# Single-residue variants of a nanobody designed against ribosome-binding factor A

The target is ribosome-binding factor A from Candidatus Tectomicrobia.

Target sequence, possibly one domain of the protein: MTSYRPARVGELIQAELAQLLLKELKDPRLELTTISHVEVAPDFHHARVYISRMGSAEDQENALAGFQRATGFIRGRLGKRLKLRYVPKLEFVIDTGIAYGVRISSILNELVPQEQDDDPET

Starting nanobody, numbered sequentially along the chain: EVQLVESGGGLVQAGGSLRLSCVASGITISDDILAWYRQPPGNERDWVATIVDDETYYADSVKGRFTVSRDNAKNTLYLQMNSLEPEDTATYYCWDFDYNIWGQGTLVTVSS

Predicted structure:
């Protein structure tokens, strides 16, 4: 119970999603994937999930498709396991490493990391 | 019974200021994650500001002009809006993340 601070919500989602990946998500496209980190947006309606997948660009595309197909199941399980009355909408992206992190930080400082214009209702 | 009730909206000229209030009843909001959203006429609801503990976050479009705060003794969330522009015209909503409840909204109209 069960008031959540901003940093803690991301950490809780990351830990629980890692458990779901190991124990409940059986899609073969998700093999060899890990949850690198979860960023909850300041609006608390959106979260970006960074995944790491060993393999080709095609393997990475397939992993993203697998996570996206499972997003409703994942959000339902997260709500039950974390006792959250609202689970942020999840955007899955490939964690491409340090070079992208530096470039992305530069872009985010310029553009603000809200995804409101591109986020359809779901 | 738990509810959030916004007030303080109205008609104001561009460059003016308003302070919105969101009073909570049936719950204590002092430790909750709280946010302001707005819905311009004919558009989707957009995030405005969030307060978590002592930290505040703002959408770029309002940064420097709007200030979110709360008064725990009054169980009330505030949005101070300065240097208002016609683009700020919207219905403003408060949201409590912990309870996942919304207020009914208060209309702000900014005339040029």
């Amino acid at each position: 119970m069960t008031s959540y601070r901003p940093a803690r919500v991301g950490e809780l989602i990351q830990a629980e999603l890692a458990q779901l990946l190991l124990k409940e998500l059986k899609d073969p496209r998700l093999e060899l994937t890990t949850i690198s980190h979860v960023e909850v947006a300041p609006d608390f309606h959106h979260a970006r999930v960074y995944i790491s997948r060993m393999g080709s660009a095609e393997d990475q595309e397939n992993a993203l498709a697998g996570f996206q197909r499972a997003t409703g199941f994942i959000r339902g399980r997260l709500g039950k396991r974390l006792k959250l009355r609202y689970v942020p909408k999840l955007e899955f992206v490939i964690d491409t490493g340090i070079a992208y992190g530096v470039r992305i930080s530069s872009i985010l400082n310029e553009l603000v990391p809200q995804e409101q214009d591109d986020d359809p209702e779901t | 019974e738990v509810q959030l009730v916004e007030s303080g909206g109205g008609l104001v000229q561009a460059g003016g200021s308003l302070r919105l209030s969101c009073v909570a009843s049936g719950i204590t909001i002092s430790d909750d994650i709280l946010a302001w959203y707005r819905q311009p006429p004919g558009n989707e609801r957009d995030w405005v500001a969030t307060i978590v503990d002592d930290e505040t976050y703002y959408a770029d479009s309002v940064k420097g002009r709007f200030t979110v705060s709360r008064d725990n003794a009054k169980n009330t969330l505030y949005l101070q809006m300065n240097s208002l522009e016609p683009e700020d015209t919207a219905t403003y909503y408060c949201w409590d993340f912990d309870y996942n409840i919304w207020g009914q909204g208060t209309l702000v109209t900014v005339s040029s």

Nothing here was measured; all structures and binding effects are computed predictions.

(1) Phe97→Trp replaces a binder CDR3 residue that packs against target Phe44 and Tyr86. In silico, this variant's affinity improves over the starting design, and it becomes the running best. In a shifted pose, Trp97 retains those contacts, reaches target Val9 and Leu84, and hydrogen-bonds to the Phe44 and Tyr86 backbones, while binder Glu55 meets target Ser3. The larger indole probably fills this hydrophobic site more completely.

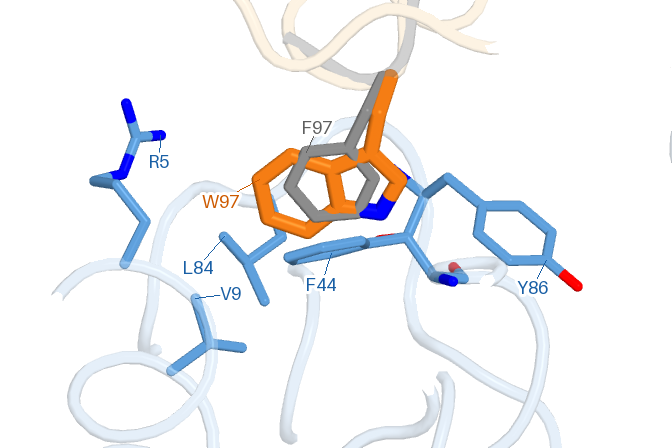
Phe97→Trp near target Val9, Phe44, Leu84 and Tyr86, with the old side chain gray (overlaid on the new pose), the new one orange and target residues blue. In every panel, a dashed line is a polar contact in that particular model; the description keeps to bonds found in a majority of the models.

(2) Trp97→Ala removes the indole lying against target Val9, Phe44, Leu84 and Tyr86. The replacement appears to impair modeled binding severely. No reliable pose emerges, presumably because a methyl group leaves the site largely empty.

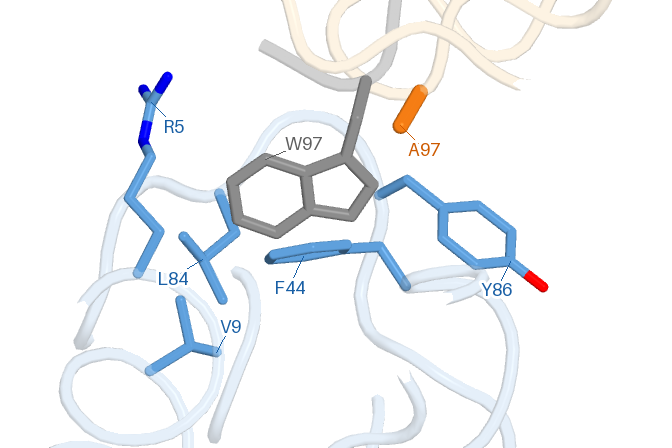
Trp97→Ala with target Val9, Phe44, Leu84 and Tyr86.

(3) Ile33→Tyr alters a binder CDR1 residue resting against target Arg5 and Phe44. The predicted consequence is that binding worsens sharply. The complex cannot be modeled with confidence; a long, rigid ring may not fit where the branched aliphatic chain sits.

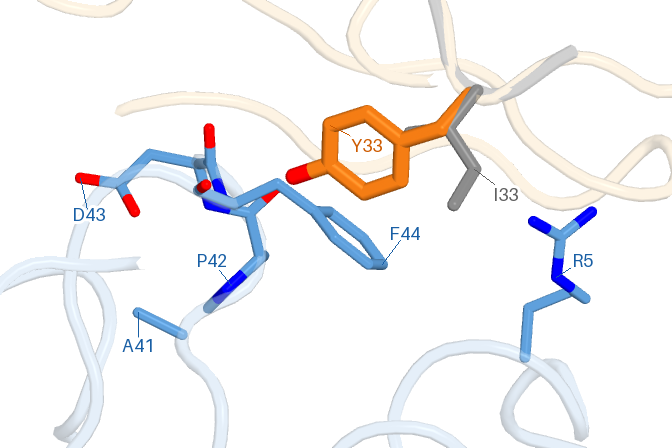
Ile33→Tyr overlaid on the earlier pose, near target Arg5 and Phe44.

(4) Trp95→Gln replaces the CDR3 ring that contacts target Phe44, His45 and Tyr86. Computed affinity falls far below that of the running best. The variant has no dependable pose, suggesting that a flexible polar amide cannot substitute for a broad aromatic face among these target rings.

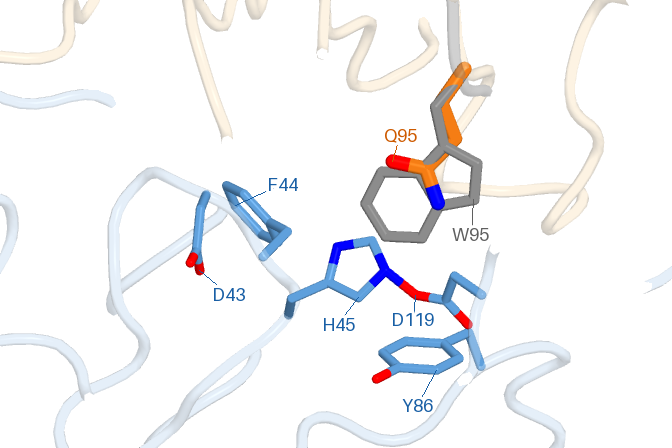
Trp95→Gln overlaid on the earlier pose, near target Phe44, His45 and Tyr86.

(5) Trp97→Tyr puts a different aromatic in place of the indole spanning target Val9, Phe44, Leu84 and Tyr86. As modeled, it appears to impair binding. Tyr97 keeps its packing with Phe44 and Tyr86 and the Tyr86 backbone hydrogen bond, but loses Val9, Leu84 and the bond to Phe44. Binder Glu55 also leaves target Ser3. Like phenylalanine, tyrosine seems too small to cover the whole site.

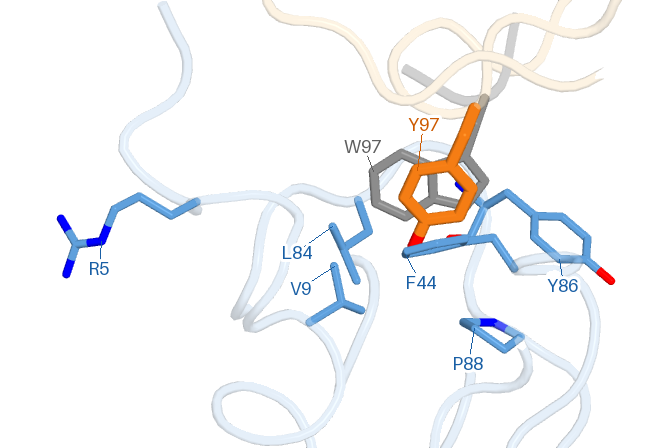
Tyr in place of Trp97, with target Val9, Phe44, Leu84 and Tyr86.

(6) Asp98→Lys reverses the charge of a CDR3 residue that forms a salt bridge with target Arg5 and, through its backbone, a hydrogen bond with target Arg85. Predicted binding worsens greatly, and no credible pose is obtained. A positive charge near these arginines probably turns attraction into repulsion.

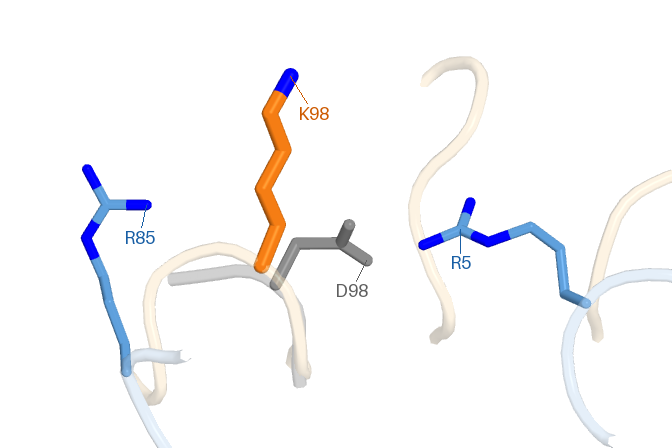
Asp98→Lys overlaid on the earlier pose, with target Arg5 and Arg85.

(7) Tyr57→Asp replaces a CDR2 ring that lies against target Pro42. In silico, affinity declines steeply relative to the running best. The binder's placement becomes uncertain. Aromatic faces pack well against proline, and a short carboxylate probably offers no equivalent surface.

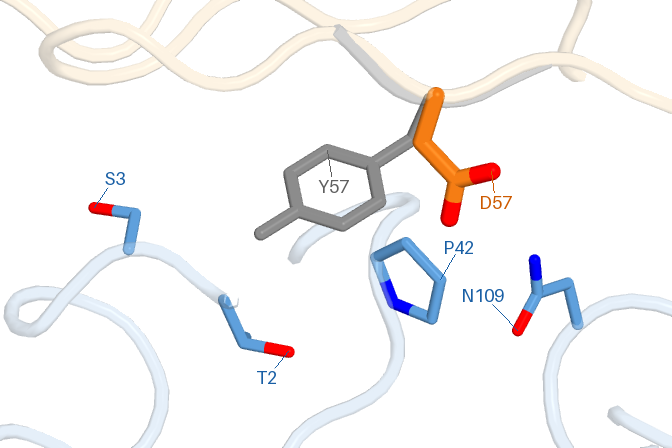
Asp in place of Tyr57, overlaid on the earlier pose, near target Ser3 and Pro42.

(8) Asp98→Glu lengthens the binder's acidic partner of target Arg5 by a methylene. The modeled replacement appears to weaken binding. Glu98 retains the backbone bond to target Arg85 but packs against target Tyr4 instead of pairing with Arg5. As the pose shifts, binder Ile33 and Trp97 also meet Tyr4, Asp31 and Ile33 release Arg5, and Glu55 releases target Ser3. Charge alone seems insufficient here, and chain length probably matters too.

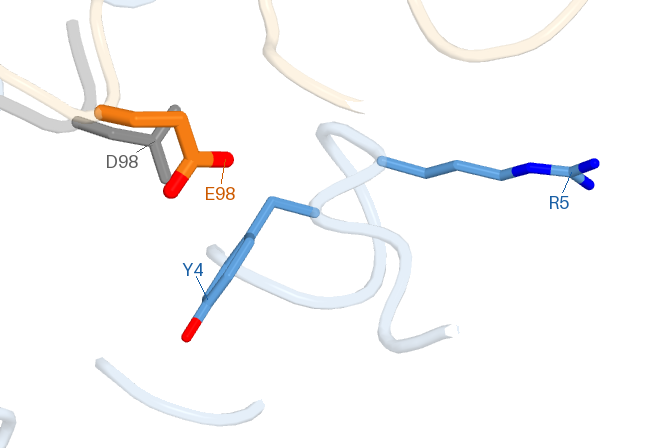
Asp98→Glu with target Tyr4 and Arg5.

(9) Tyr99→Leu exchanges a CDR3 ring packed against target Arg85 for an aliphatic chain. In the prediction, binding holds, and the running best keeps Tyr99. Leu99 only grazes Arg85. In the shifted pose, binder Ile33 and Trp97 gain target Tyr4 and Glu55 trades target Ser3 for a salt bridge with Arg5, which binder Asp31 and Ile33 no longer contact. Either the ring contributes little or these rearrangements offset its loss.

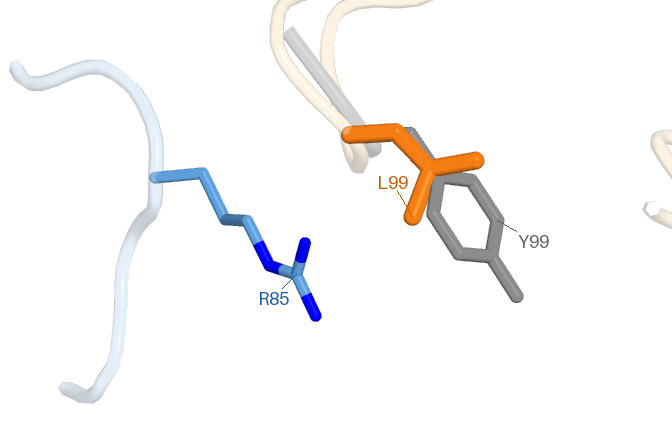
Tyr99→Leu beside target Arg85.

(10) Tyr99→Arg introduces a positive charge where the binder's ring meets target Arg85. The variant's computed affinity drops far below the running best, with no trustworthy pose. Because leucine is tolerated, repulsion between the arginines is a likelier cause than loss of the ring.

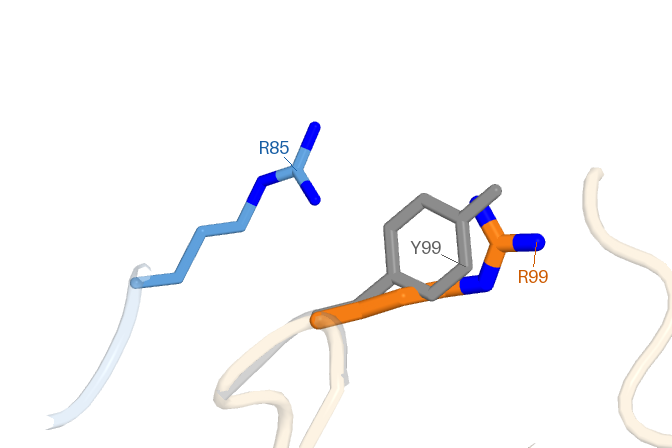
Tyr99→Arg overlaid on the earlier pose, beside target Arg85.

(11) Asp31→Gly removes the side chain of a CDR1 residue whose backbone hydrogen-bonds to target Arg5. This appears to leave modeled binding essentially unaffected, and the replacement is not retained. Gly31 makes no persistent target contact, so neither the carboxylate nor the backbone bond seems essential.

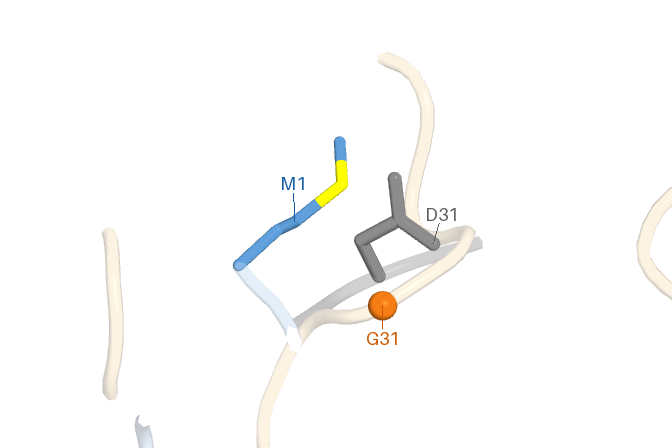
Asp31→Gly near target Met1.

(12) Asp31→Gln places a longer, neutral side chain on the same binder residue, whose backbone bonds to target Arg5. Predicted binding holds, and the running best is unchanged. Gln31 just brushes target Met1, and binder Glu55 loses target Ser3. The position probably lies at a permissive edge of the interface.

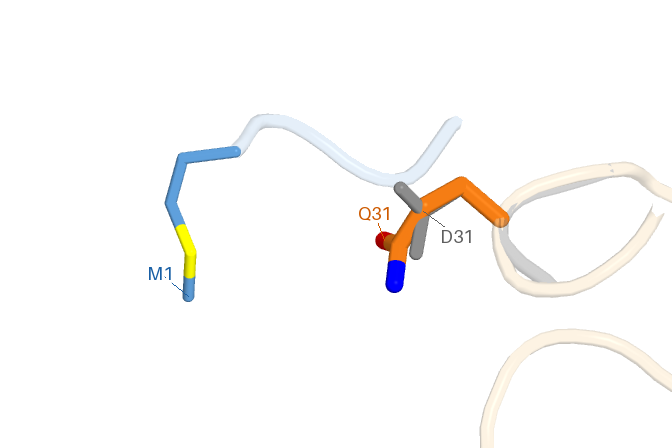
Asp31→Gln near target Met1, with the old binder overlaid on the new pose.

(13) Ile33→Val shortens the CDR1 side chain that touches target Arg5 and Phe44. In silico, affinity improves, and this variant, which retains Trp97, becomes the running best. Val33 packs against target Tyr4 and Phe44 in a shifted pose. In CDR2, binder Asp53 gains a hydrogen bond to target Ser3 and a salt bridge with Arg5, and Glu55 moves from Ser3 to Arg5. The bonds from binder Asp31 to Arg5 and from Trp97 to the Phe44 backbone are lost. The smaller residue may let the target's N-terminal segment settle against CDR2, consistent with the poor result for bulky tyrosine.

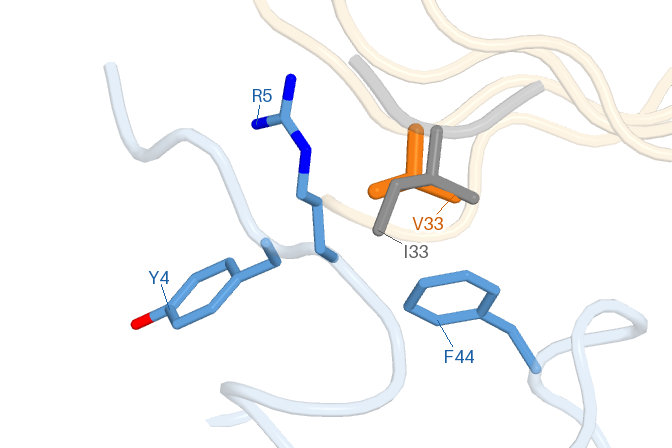
Ile33→Val with target Tyr4, Arg5 and Phe44.

(14) Asn100→Leu replaces a CDR3 amide that hydrogen-bonds to the backbone of target Arg85 and packs against Arg85 and Tyr86. The change appears to impair modeled binding severely, leaving no reliable pose. Leucine is similar in size but has no polar side-chain atoms, so the lost hydrogen bond is a plausible cause.

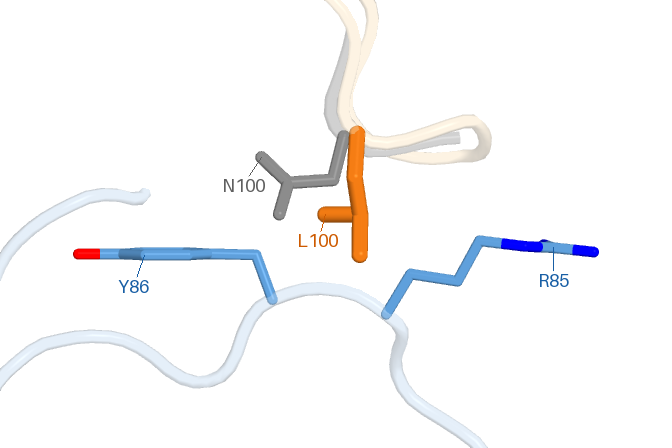
Asn100→Leu overlaid on the earlier pose, with target Arg85 and Tyr86.

(15) Trp97→Val replaces the indole that now contacts target Tyr4, Phe44, Leu84 and Tyr86 and bonds to the Tyr86 backbone. Predicted binding worsens sharply, and the binder cannot be placed with confidence. As with alanine, a small hydrophobic group probably cannot span the site.

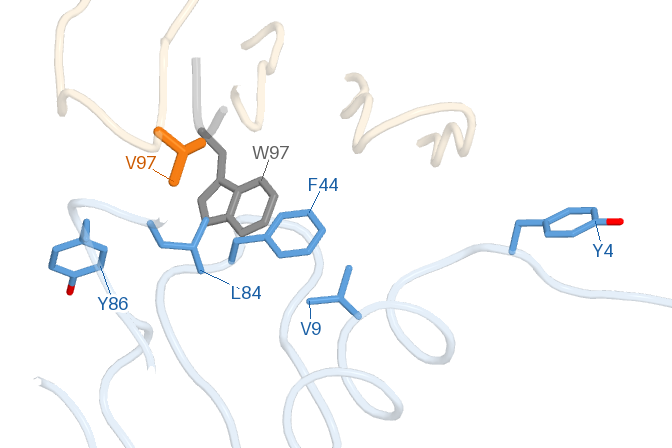
Trp97→Val with target Tyr4, Phe44, Leu84 and Tyr86.

(16) Asp31→Ile puts a hydrophobic chain at a binder position that now rests against target Met1. Computed affinity is on par with the running best, which keeps Asp31. Ile31 also packs against Met1, but a nonpolar partner for this probably mobile terminus seems to add little.

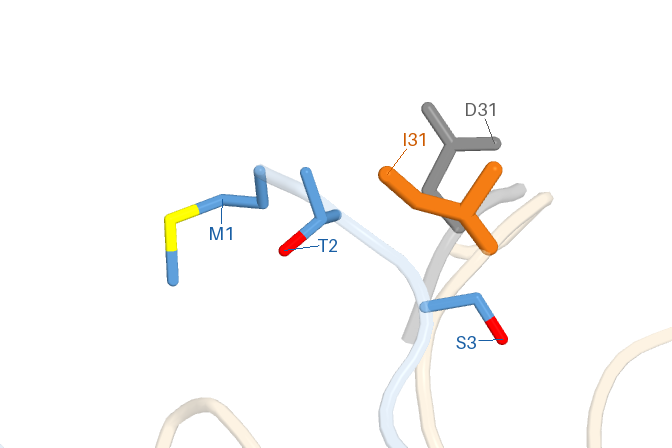
Asp31→Ile with target Met1, Thr2 and Ser3.

(17) Asp31→Leu places a differently branched chain at the binder's contact with target Met1. Modeled binding appears largely unaffected, and the replacement is not retained. Leu31 gives up Met1 and hydrogen-bonds through its backbone to target Ser3, again suggesting that side-chain identity matters little here.

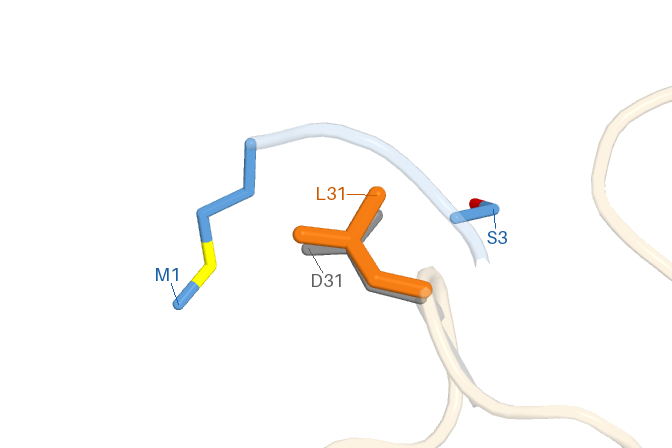
Asp31→Leu with target Met1 and Ser3.

The best design overall is variant 13, Phe97→Trp/Ile33→Val. It has a confidently modeled interface and is predicted to bind far better than the starting nanobody.

Final sequence: EVQLVESGGGLVQAGGSLRLSCVASGITISDDVLAWYRQPPGNERDWVATIVDDETYYADSVKGRFTVSRDNAKNTLYLQMNSLEPEDTATYYCWDWDYNIWGQGTLVTVSS

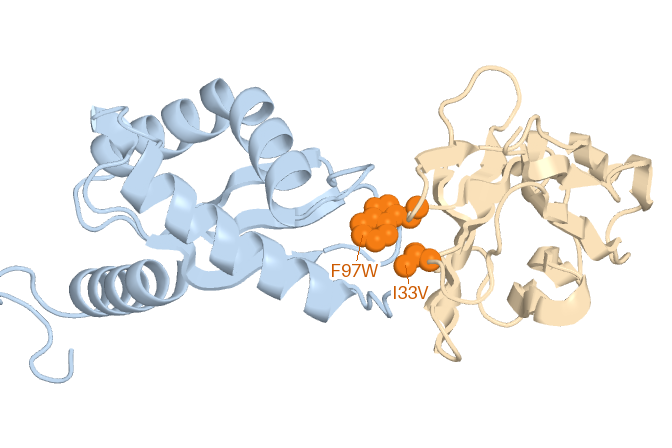
The final complex, with the target pale blue, the binder pale orange and the side chains that differ from the start as orange spheres.

The predictions favor aromatic coverage of the target's loops around Phe44 and Tyr86. Binder Trp95 and Trp97 carry this contact, and tryptophan outperforms every smaller residue tried at either position. They also favor the Tyr57 ring against target Pro42, a compact valine at binder position 33 beside target Tyr4 and Phe44, and the Asn100 amide at the target Arg85 backbone. Binder Tyr37, Trp47 and Thr50 contact the target's Pro42–Phe44 loop but are not varied here.

Around target Arg5 and Arg85, the models favor acidic or neutral partners. Binder Asp53 and Glu55 pair with Arg5 in the final design. Aspartate is preferred at binder position 98, although its own salt bridge is absent from the final pose. Position 99 accepts tyrosine or leucine, and position 31 tolerates every residue tried. The predictions argue against positive charge at binder positions 98 and 99, a bulky ring at 33, a nonpolar substitute at 100, and small or non-aromatic replacements at 57, 95 and 97.